User: What chemical problem does a binder face at this site on the 4,4'-diaponeurosporenoate glycosyltransferase of Prochlorococcus marinus?

The target sequence is: MVKSQKFSTISIIIPTLNEASHLPLLFADLNSLRSNSDLIIVDGGSTDLTISIAQIHRVNVIESLEKNRGYQLSLGASKARRDWLLFLHADSRLDPGWEKSVLKIIMNKKSKDFAWYFDFKIKNNNLEFRVLELAVALRSFFLQKPYGDQGLLIHKDLYYHSGGFSCLKIMEDLDLITRVTKTNEVKRIRENLYTDDKKWAKSNIIKRAVKNSKLRKKWRQGYNNDRLSEEYYS

The starting minibinder, 77 residues long, is: MDLSGYSKEERKRIELMRIFAGMIKNLEEEFGVKFSKEQKKTILEIYLTKTADLDPDDPDFEKKAYEAAREVVEEFR

Co-folded model of the target and the binder:
Amino acid sequence: MVKSQKFSTISIIIPTLNEASHLPLLFADLNSLRSNSDLIIVDGGSTDLTISIAQIHRVNVIESLEKNRGYQLSLGASKARRDWLLFLHADSRLDPGWEKSVLKIIMNKKSKDFAWYFDFKIKNNNLEFRVLELAVALRSFFLQKPYGDQGLLIHKDLYYHSGGFSCLKIMEDLDLITRVTKTNEVKRIRENLYTDDKKWAKSNIIKRAVKNSKLRKKWRQGYNNDRLSEEYYS
Amino acid sequence: MDLSGYSKEERKRIELMRIFAGMIKNLEEEFGVKFSKEQKKTILEIYLTKTADLDPDDPDFEKKAYEAAREVVEEFR
Repeated sequence: MVKSQKFSTISIIIPTLNEASHLPLLFADLNSLRSNSDLIIVDGGSTDLTISIAQIHRVNVIESLEKNRGYQLSLGASKARRDWLLFLHADSRLDPGWEKSVLKIIMNKKSKDFAWYFDFKIKNNNLEFRVLELAVALRSFFLQKPYGDQGLLIHKDLYYHSGGFSCLKIMEDLDLITRVTKTNEVKRIRENLYTDDKKWAKSNIIKRAVKNSKLRKKWRQGYNNDRLSEEYYS
Repeated sequence: MDLSGYSKEERKRIELMRIFAGMIKNLEEEFGVKFSKEQKKTILEIYLTKTADLDPDDPDFEKKAYEAAREVVEEFR
């Protein structure tokens, strides 16, 4: 049976920094659109096998001069060759069939008037993660502010009309979506996007969620982005 | 990590890459070398070729992959 992959219609942009352990998994998940998509890694100076793994998968690799998440995302968008942009974190995982939902969205002409996000999931049976997933879902729905770990599918016209990613080391996702939602709504793709549970396992889930909430509050109050980035990565 | 939708060969290749990714820095330190990005690509390709016949259901799969990675780095240095 012929897959519905006619016409490459999407550029997939993945900022990377030392993601060698995650990329083989994500590339396997993305393979359903591989031959008809514009897949771009924007690397911030990896010292592990990140770049080598991307190269053996024949992925377009752009090496950023700056270790700056917003700059990496903006650079990737500027090199995108397709009308629709999909921004994903390197530690993301997707369920089979995700590509059909995305293709259905981009084929509908009205879809370009919205930014689109995946449902946040963590593959771990711990009940605390179910609570976190619900909290993220409620935040995304009611506040219209999905974060970067939920991906972002957006038409390039809306992306550039909103100014695109700023060169921020942290909160670049919140910054962009805040500008988008001044004039446009966000909608669910209705597909899961799984993030690596090992990041959450390094610390107490509640403690990490509280830290992230405090960082977002500080960012909204105008605190220096470099200091926020240092606090986030400490 | 859910790999149930992938063939046995796809799963093997993914796991071999992740094993090598997890060890390359320790091997560089052990042998006192630091490979360029291009050298790392070549080393990864040789390692994947050398490990292509390993059985992913072998209880010693990871051990054999480690030994192969070590041999490739030692020979390439």

Model: It has to cover exposed nonpolar side chains while accommodating the polar groups among them, which are costly to take out of water. Target helices present P24, L25, A28, I53 and I56 alongside D29, S52 and H57, and a target loop places L49 near T47 and D48. The binder meets this surface with its opening loop and first two helices. All structures and outcomes here are computed, with no binding measurements behind them.

User: What does K25->N do in the binder's first helix?

Model: It makes the design far less likely to bind, by the model. Binder K25 has no consistent target partner in the starting design, and the variant cannot be placed reliably, so the contacts do not explain the loss. K25 stays.

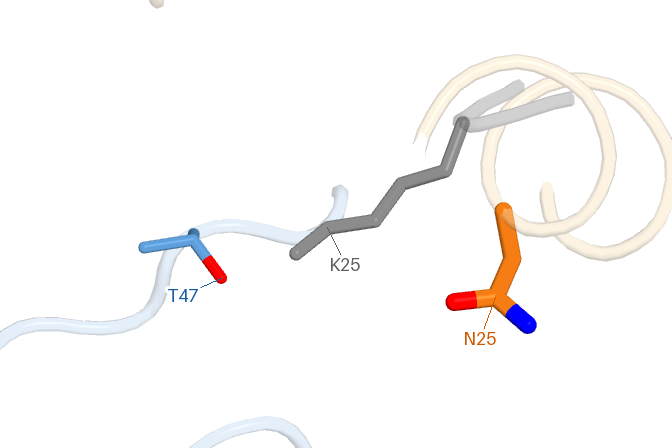
Binder mutation K25->N is shown near target T47, with the old side chain gray, the new one orange and the target residue blue. Only one of the repeated predictions is pictured each time, with dashes for its possible hydrogen bonds; the text goes by what most predictions agree on, which may be fewer bonds.

User: And K41->L, in the second helix?

Model: This variant comes out far behind in the prediction. Binder K41 lies against target Q55 and I56, and its backbone hydrogen-bonds to S52. With leucine, no dependable binding arrangement emerges. A long side chain with a charged tip may suit this partly polar spot better than a branched hydrocarbon, and lysine is kept.

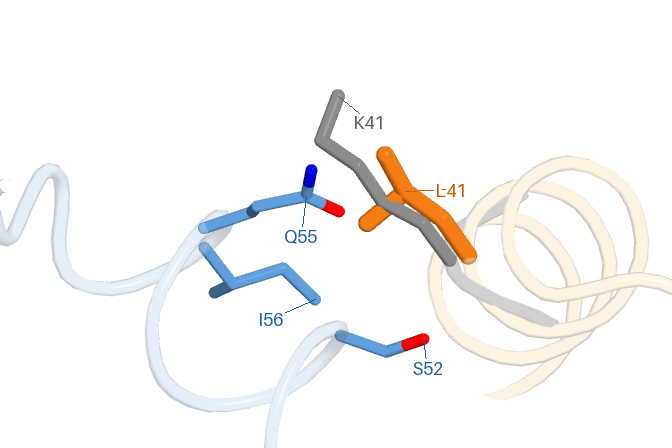
Binder mutation K41->L is shown with target S52, Q55 and I56.

User: How does its neighbor respond to K40->T?

Model: The mutation is predicted to destabilize the complex greatly and is dropped. Binder K40 hydrogen-bonds to the backbone of target T47 and rests against L49. Threonine is probably too short to do both, though the variant's placement is uncertain.

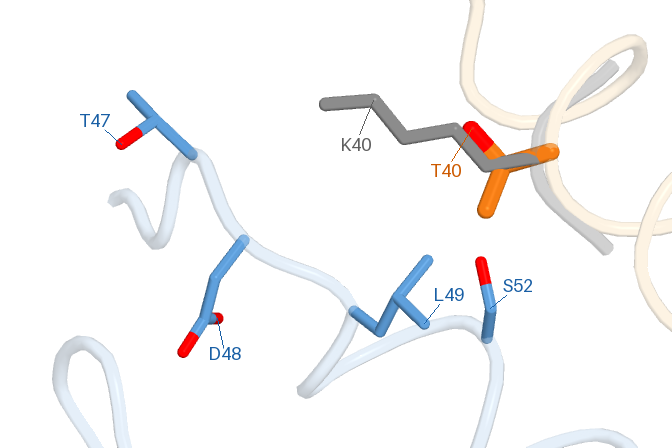
Binder mutation K40->T is overlaid on the earlier design's pose, beside target T47, D48, L49 and S52.

User: What about an aromatic ring in the first helix, K25->Y?

Model: The modelled interaction gets much weaker. As with asparagine, the binder finds no convincing position on the target. Both replacements remove a flexible, positively charged side chain, which may matter, but no starting contact confirms that. The starting sequence remains the best design so far.

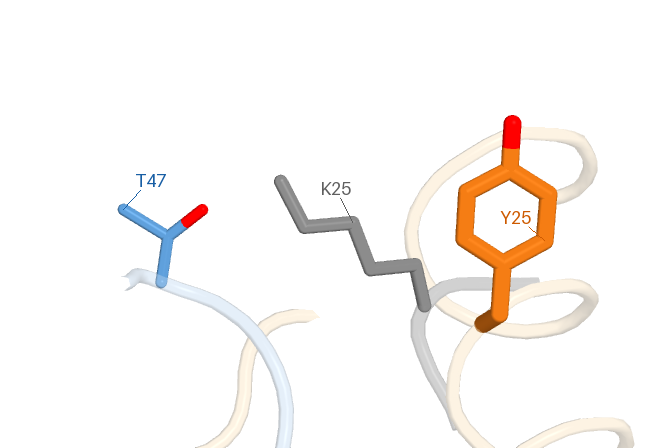
Binder mutation K25->Y is shown near target T47.

User: What happens with M17->E, in the same helix?

Model: It comes out ahead in the prediction. Binder M17 sits against target P24 and H57. Glutamate keeps both contacts and adds a hydrogen bond to H57. The likely advantage is that its carbon stem still packs while its carboxylate gives the histidine a polar partner. E17 is carried forward.

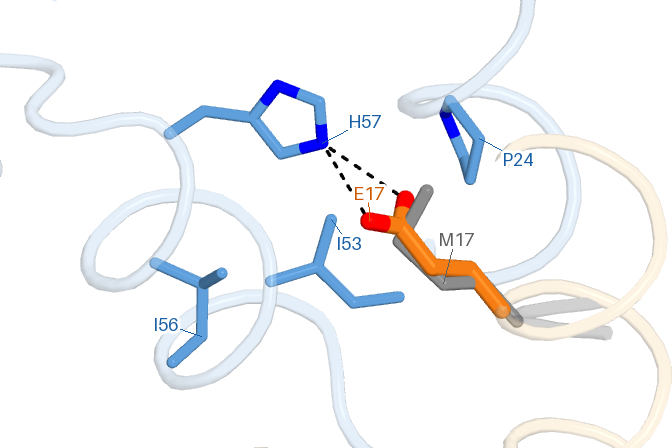
Binder mutation M17->E is shown with target P24, I53, I56 and H57.

User: And D2->S, in the opening loop?

Model: The predicted interaction is about unchanged. Binder D2 forms a salt bridge with target K123 and uses its backbone to hydrogen-bond to R93. Serine only grazes R93, while binder M1 gains a contact with that arginine. Either this compensates or the original polar links contribute little. D2 stays.

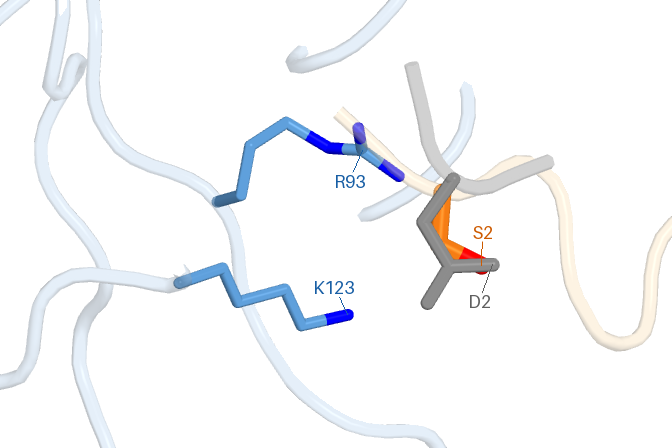
Binder mutation D2->S is shown with target R93 and K123.

User: How does L44->I/E45->M fare in the second helix?

Model: By the model, this variant is far less likely to bind. Binder L44 nestles against target S52, I53 and I56, and binder E45 also touches I56. The variant has no reliable docked structure. Isoleucine branches closer to the backbone and methionine removes a charge, but their effects cannot be separated here. Neither is kept.

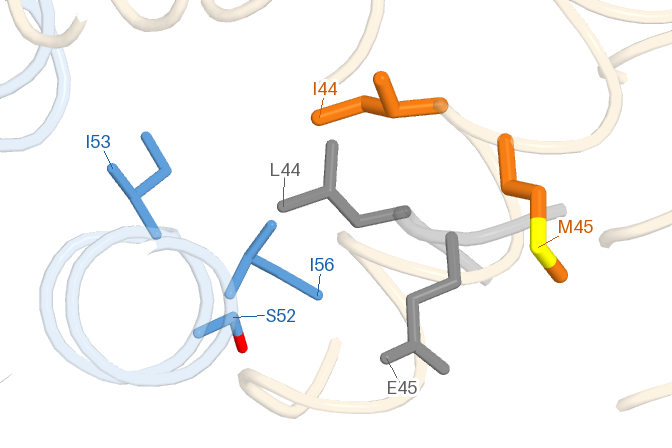
Binder mutations L44->I/E45->M are overlaid on the earlier design's pose, beside target S52, I53 and I56.

User: What does G5->R do in the opening loop?

Model: It is predicted to stabilize the complex. Binder G5 has no lasting target contact, whereas arginine forms a salt bridge with target D29, hydrogen-bonds to the L94 backbone and lies against P96. Binder Y6 also trades its hydrogen bond to the target D29 backbone for one to R93. These gains apparently outweigh bringing a positive charge near target R93, and R5 joins E17 in the best design so far.

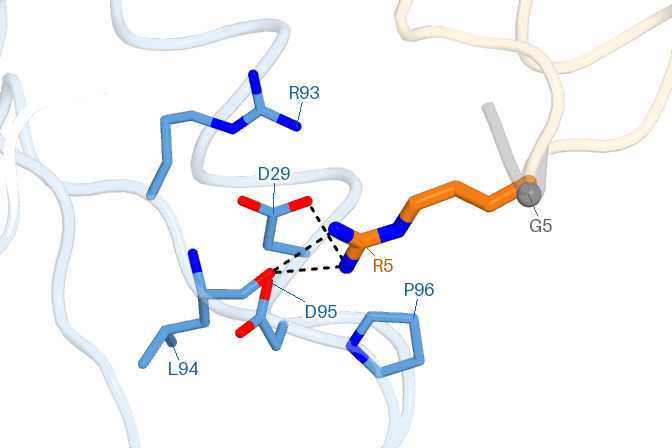
Binder mutation G5->R is shown with target D29, R93, L94, D95 and P96.

User: What about L44->M on its own?

Model: The variant falls far behind in the prediction. Methionine still touches target I53 and I56 but exchanges S52 for L49, and binder K37 gains a contact with target I51. Nonpolar character alone is evidently insufficient. Leucine may fit more snugly, or cost less to hold still than flexible methionine. L44 is retained.

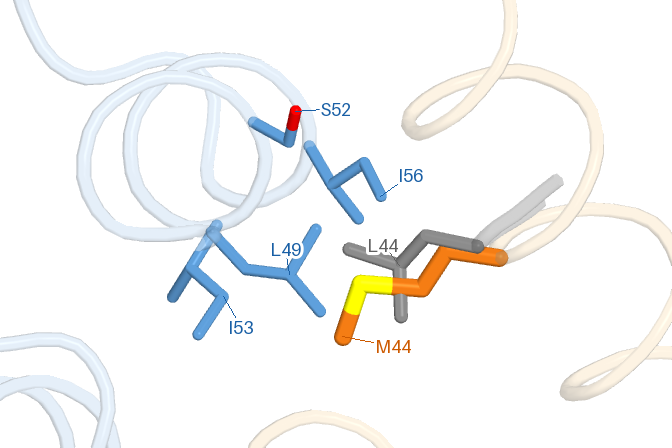
Binder mutation L44->M is shown with target L49, S52, I53 and I56.

User: And E10->D/E17->R, in the first helix?

Model: The modelled interaction becomes far weaker. Binder E10 only brushes target N31, while E17 packs against target P24 and H57 and hydrogen-bonds to the histidine. The variant cannot be positioned with confidence. Replacing that hydrogen-bond acceptor with a bulky, positive donor is a plausible cause, but neither mutation is tested alone. Both are discarded.

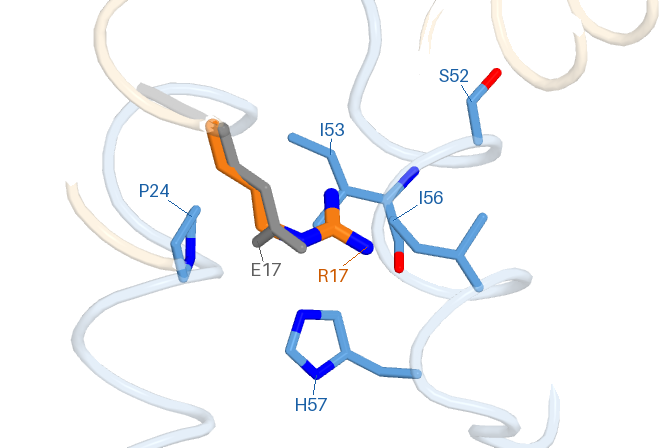
Binder mutation E17->R is overlaid on the earlier design's pose, beside target P24, S52, I53, I56 and H57.

User: What follows from Y6->F in the opening loop?

Model: The design is about as likely to bind as before, by the model. Phenylalanine preserves the ring's contact with target A28 but lacks the hydroxyl, and the hydrogen bonds to target D29 and R93 disappear. Those bonds seem to add little, perhaps because water can replace them. The best design so far keeps Y6.

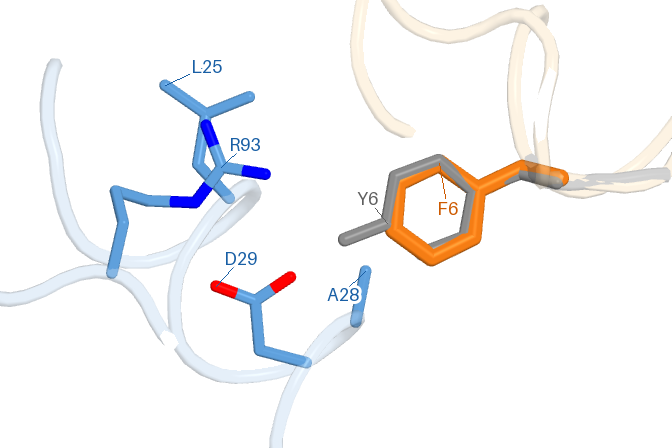
Binder mutation Y6->F is shown with target L25, A28, D29 and R93.

User: How about L48->E, in the second helix?

Model: It comes out roughly level in the prediction. Leucine and glutamate both only skim target I56, suggesting that this position is peripheral enough to tolerate a charge. Binder R5 also comes near the similarly charged target K123, with no evident net cost. L48 stays.

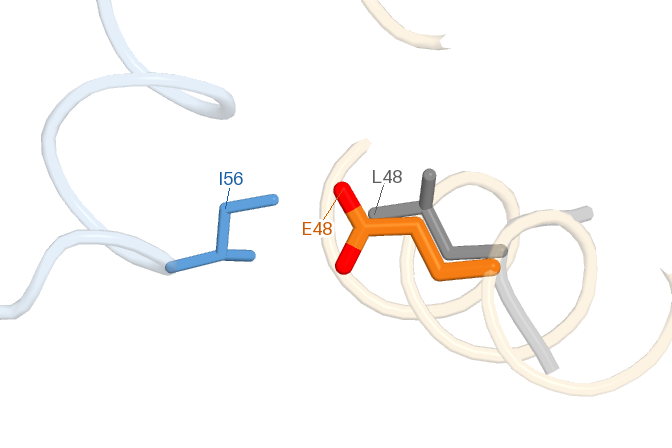
Binder mutation L48->E is shown beside target I56.

User: What does I24->F/K37->Q do, with a mutation in each interface helix?

Model: The modelled interaction gets stronger. Binder F24 contacts target L49, as isoleucine does, but offers a broader face. Q37 gives up lysine's salt bridge with target E63, instead hydrogen-bonding to the S46 backbone and packing against I51. Binder Y6 also regains its bond to the target D29 backbone. Either mutation, or both, could supply the benefit, and they are carried forward together.

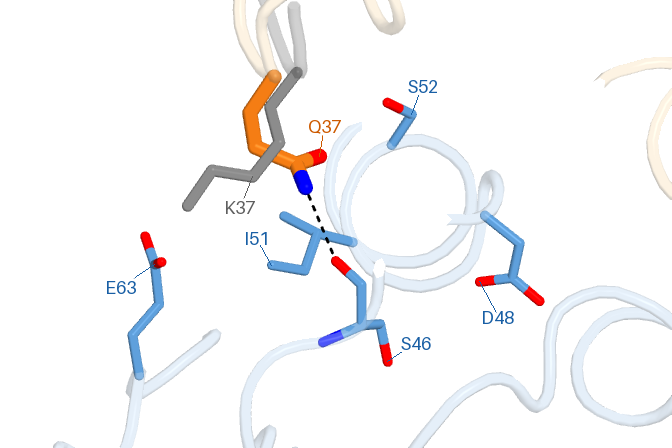
Binder mutation K37->Q is shown with target S46, D48, I51, S52 and E63.

User: And K40->R, in the second helix?

Model: The predicted stability of the complex hardly changes. Arginine keeps lysine's hydrogen bond to the target T47 backbone and its contact with L49, and adds a bond to the D48 backbone. Taken with the threonine variant, this suggests that a long, positive donor suits the spot, while the extra bond adds little. K40 remains.

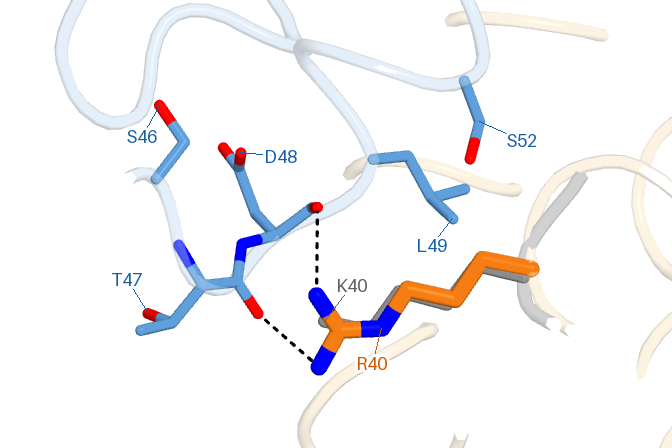
Binder mutation K40->R is shown with target S46, T47, D48, L49 and S52.

User: What about R18->K, in the first helix?

Model: It comes out behind in the prediction. Both side chains lie against target P24 and L25, but only arginine hydrogen-bonds to the S21 backbone. Binder R13 also loses its contact with target H57. Since the charge is the same, arginine's reach and hydrogen-bonding geometry probably matter. R18 is kept.

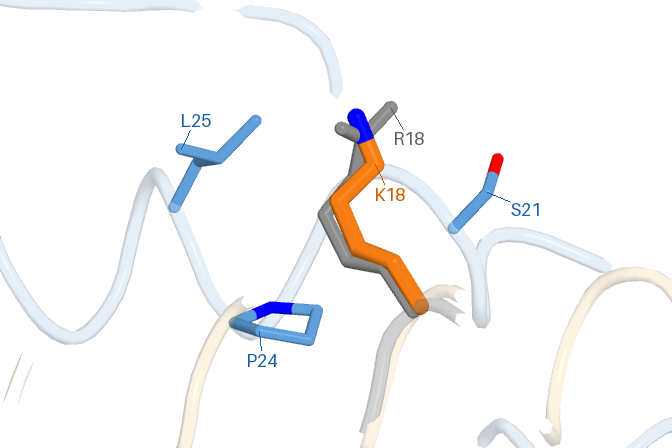
Binder mutation R18->K is shown with target S21, P24 and L25.

User: How does Y6->K fare in the opening loop?

Model: It is predicted to destabilize the complex severely. Binder Y6 covers target A28 and hydrogen-bonds to D29 and R93, whereas the lysine variant has no trustworthy placement. Because phenylalanine is tolerated, the likelier problems are losing the ring or adding a positive charge near target R93. Y6 stays.

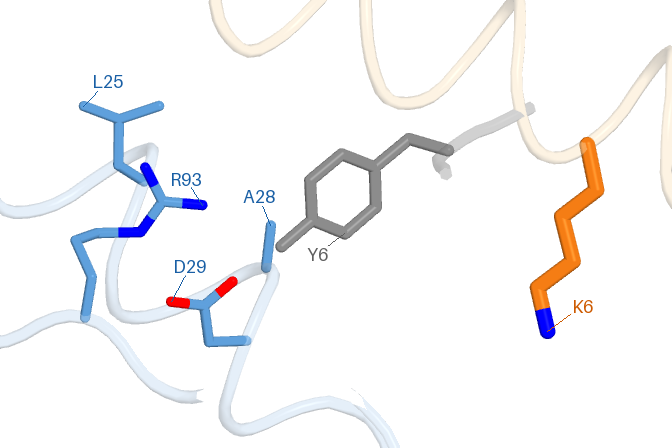
Binder mutation Y6->K is overlaid on the earlier design's pose, beside target L25, A28, D29 and R93.

User: Which design is best overall?

Model: The one carrying G5->R/M17->E/I24->F/K37->Q. It comes out far ahead of the start in the prediction, and its interface is modelled with confidence.

Its sequence is: MDLSRYSKEERKRIELERIFAGMFKNLEEEFGVKFSQEQKKTILEIYLTKTADLDPDDPDFEKKAYEAAREVVEEFR

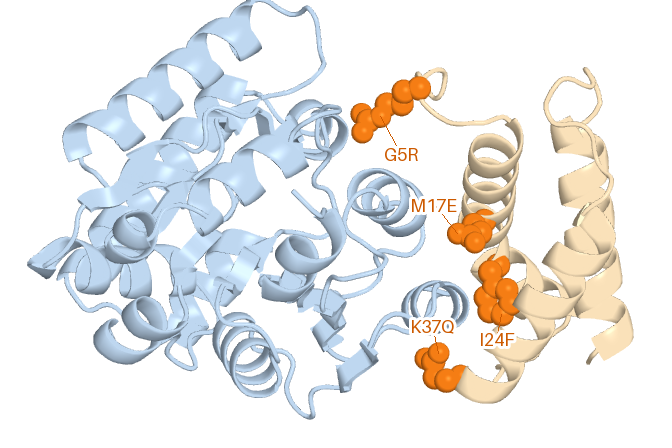
The whole final complex is shown with the target pale blue, the binder pale orange and the side chains that differ from the start as orange spheres.

User: What does this target want from a binder?

Model: The predictions favor well-fitted nonpolar contacts bordered by polar side chains that often reach the target's backbone. In the binder's opening loop, that means arginine at position 5 for target D29, L94 and P96, and an aromatic ring at 6 over target A28.

In the first helix, they favor glutamate at 17 for target H57 and arginine at 18 for the target S21 backbone. Binder I14 covers target P24, L25 and A28, and binder F20 meets target L49, though neither position is varied. Lysine is preferred at 25, where in the final model it hydrogen-bonds to target T47 and touches D48.

In the second helix, they favor lysine or arginine at 40 for target T47 and L49, lysine at 41 beside target Q55, and leucine at 44 against target S52, I53 and I56. Glutamine at 37 and phenylalanine at 24 are supported as a pair, around target S46, L49 and I51.

Binder positions 2 and 48 tolerate the replacements tried. The predictions argue against asparagine or tyrosine at 25, threonine at 40, leucine at 41 and lysine at 6, as well as the pairs E10->D/E17->R and L44->I/E45->M. They also disfavor the seemingly mild R18->K and L44->M, which suggests that these positions need a particular shape and reach in addition to a suitable charge or nonpolar character.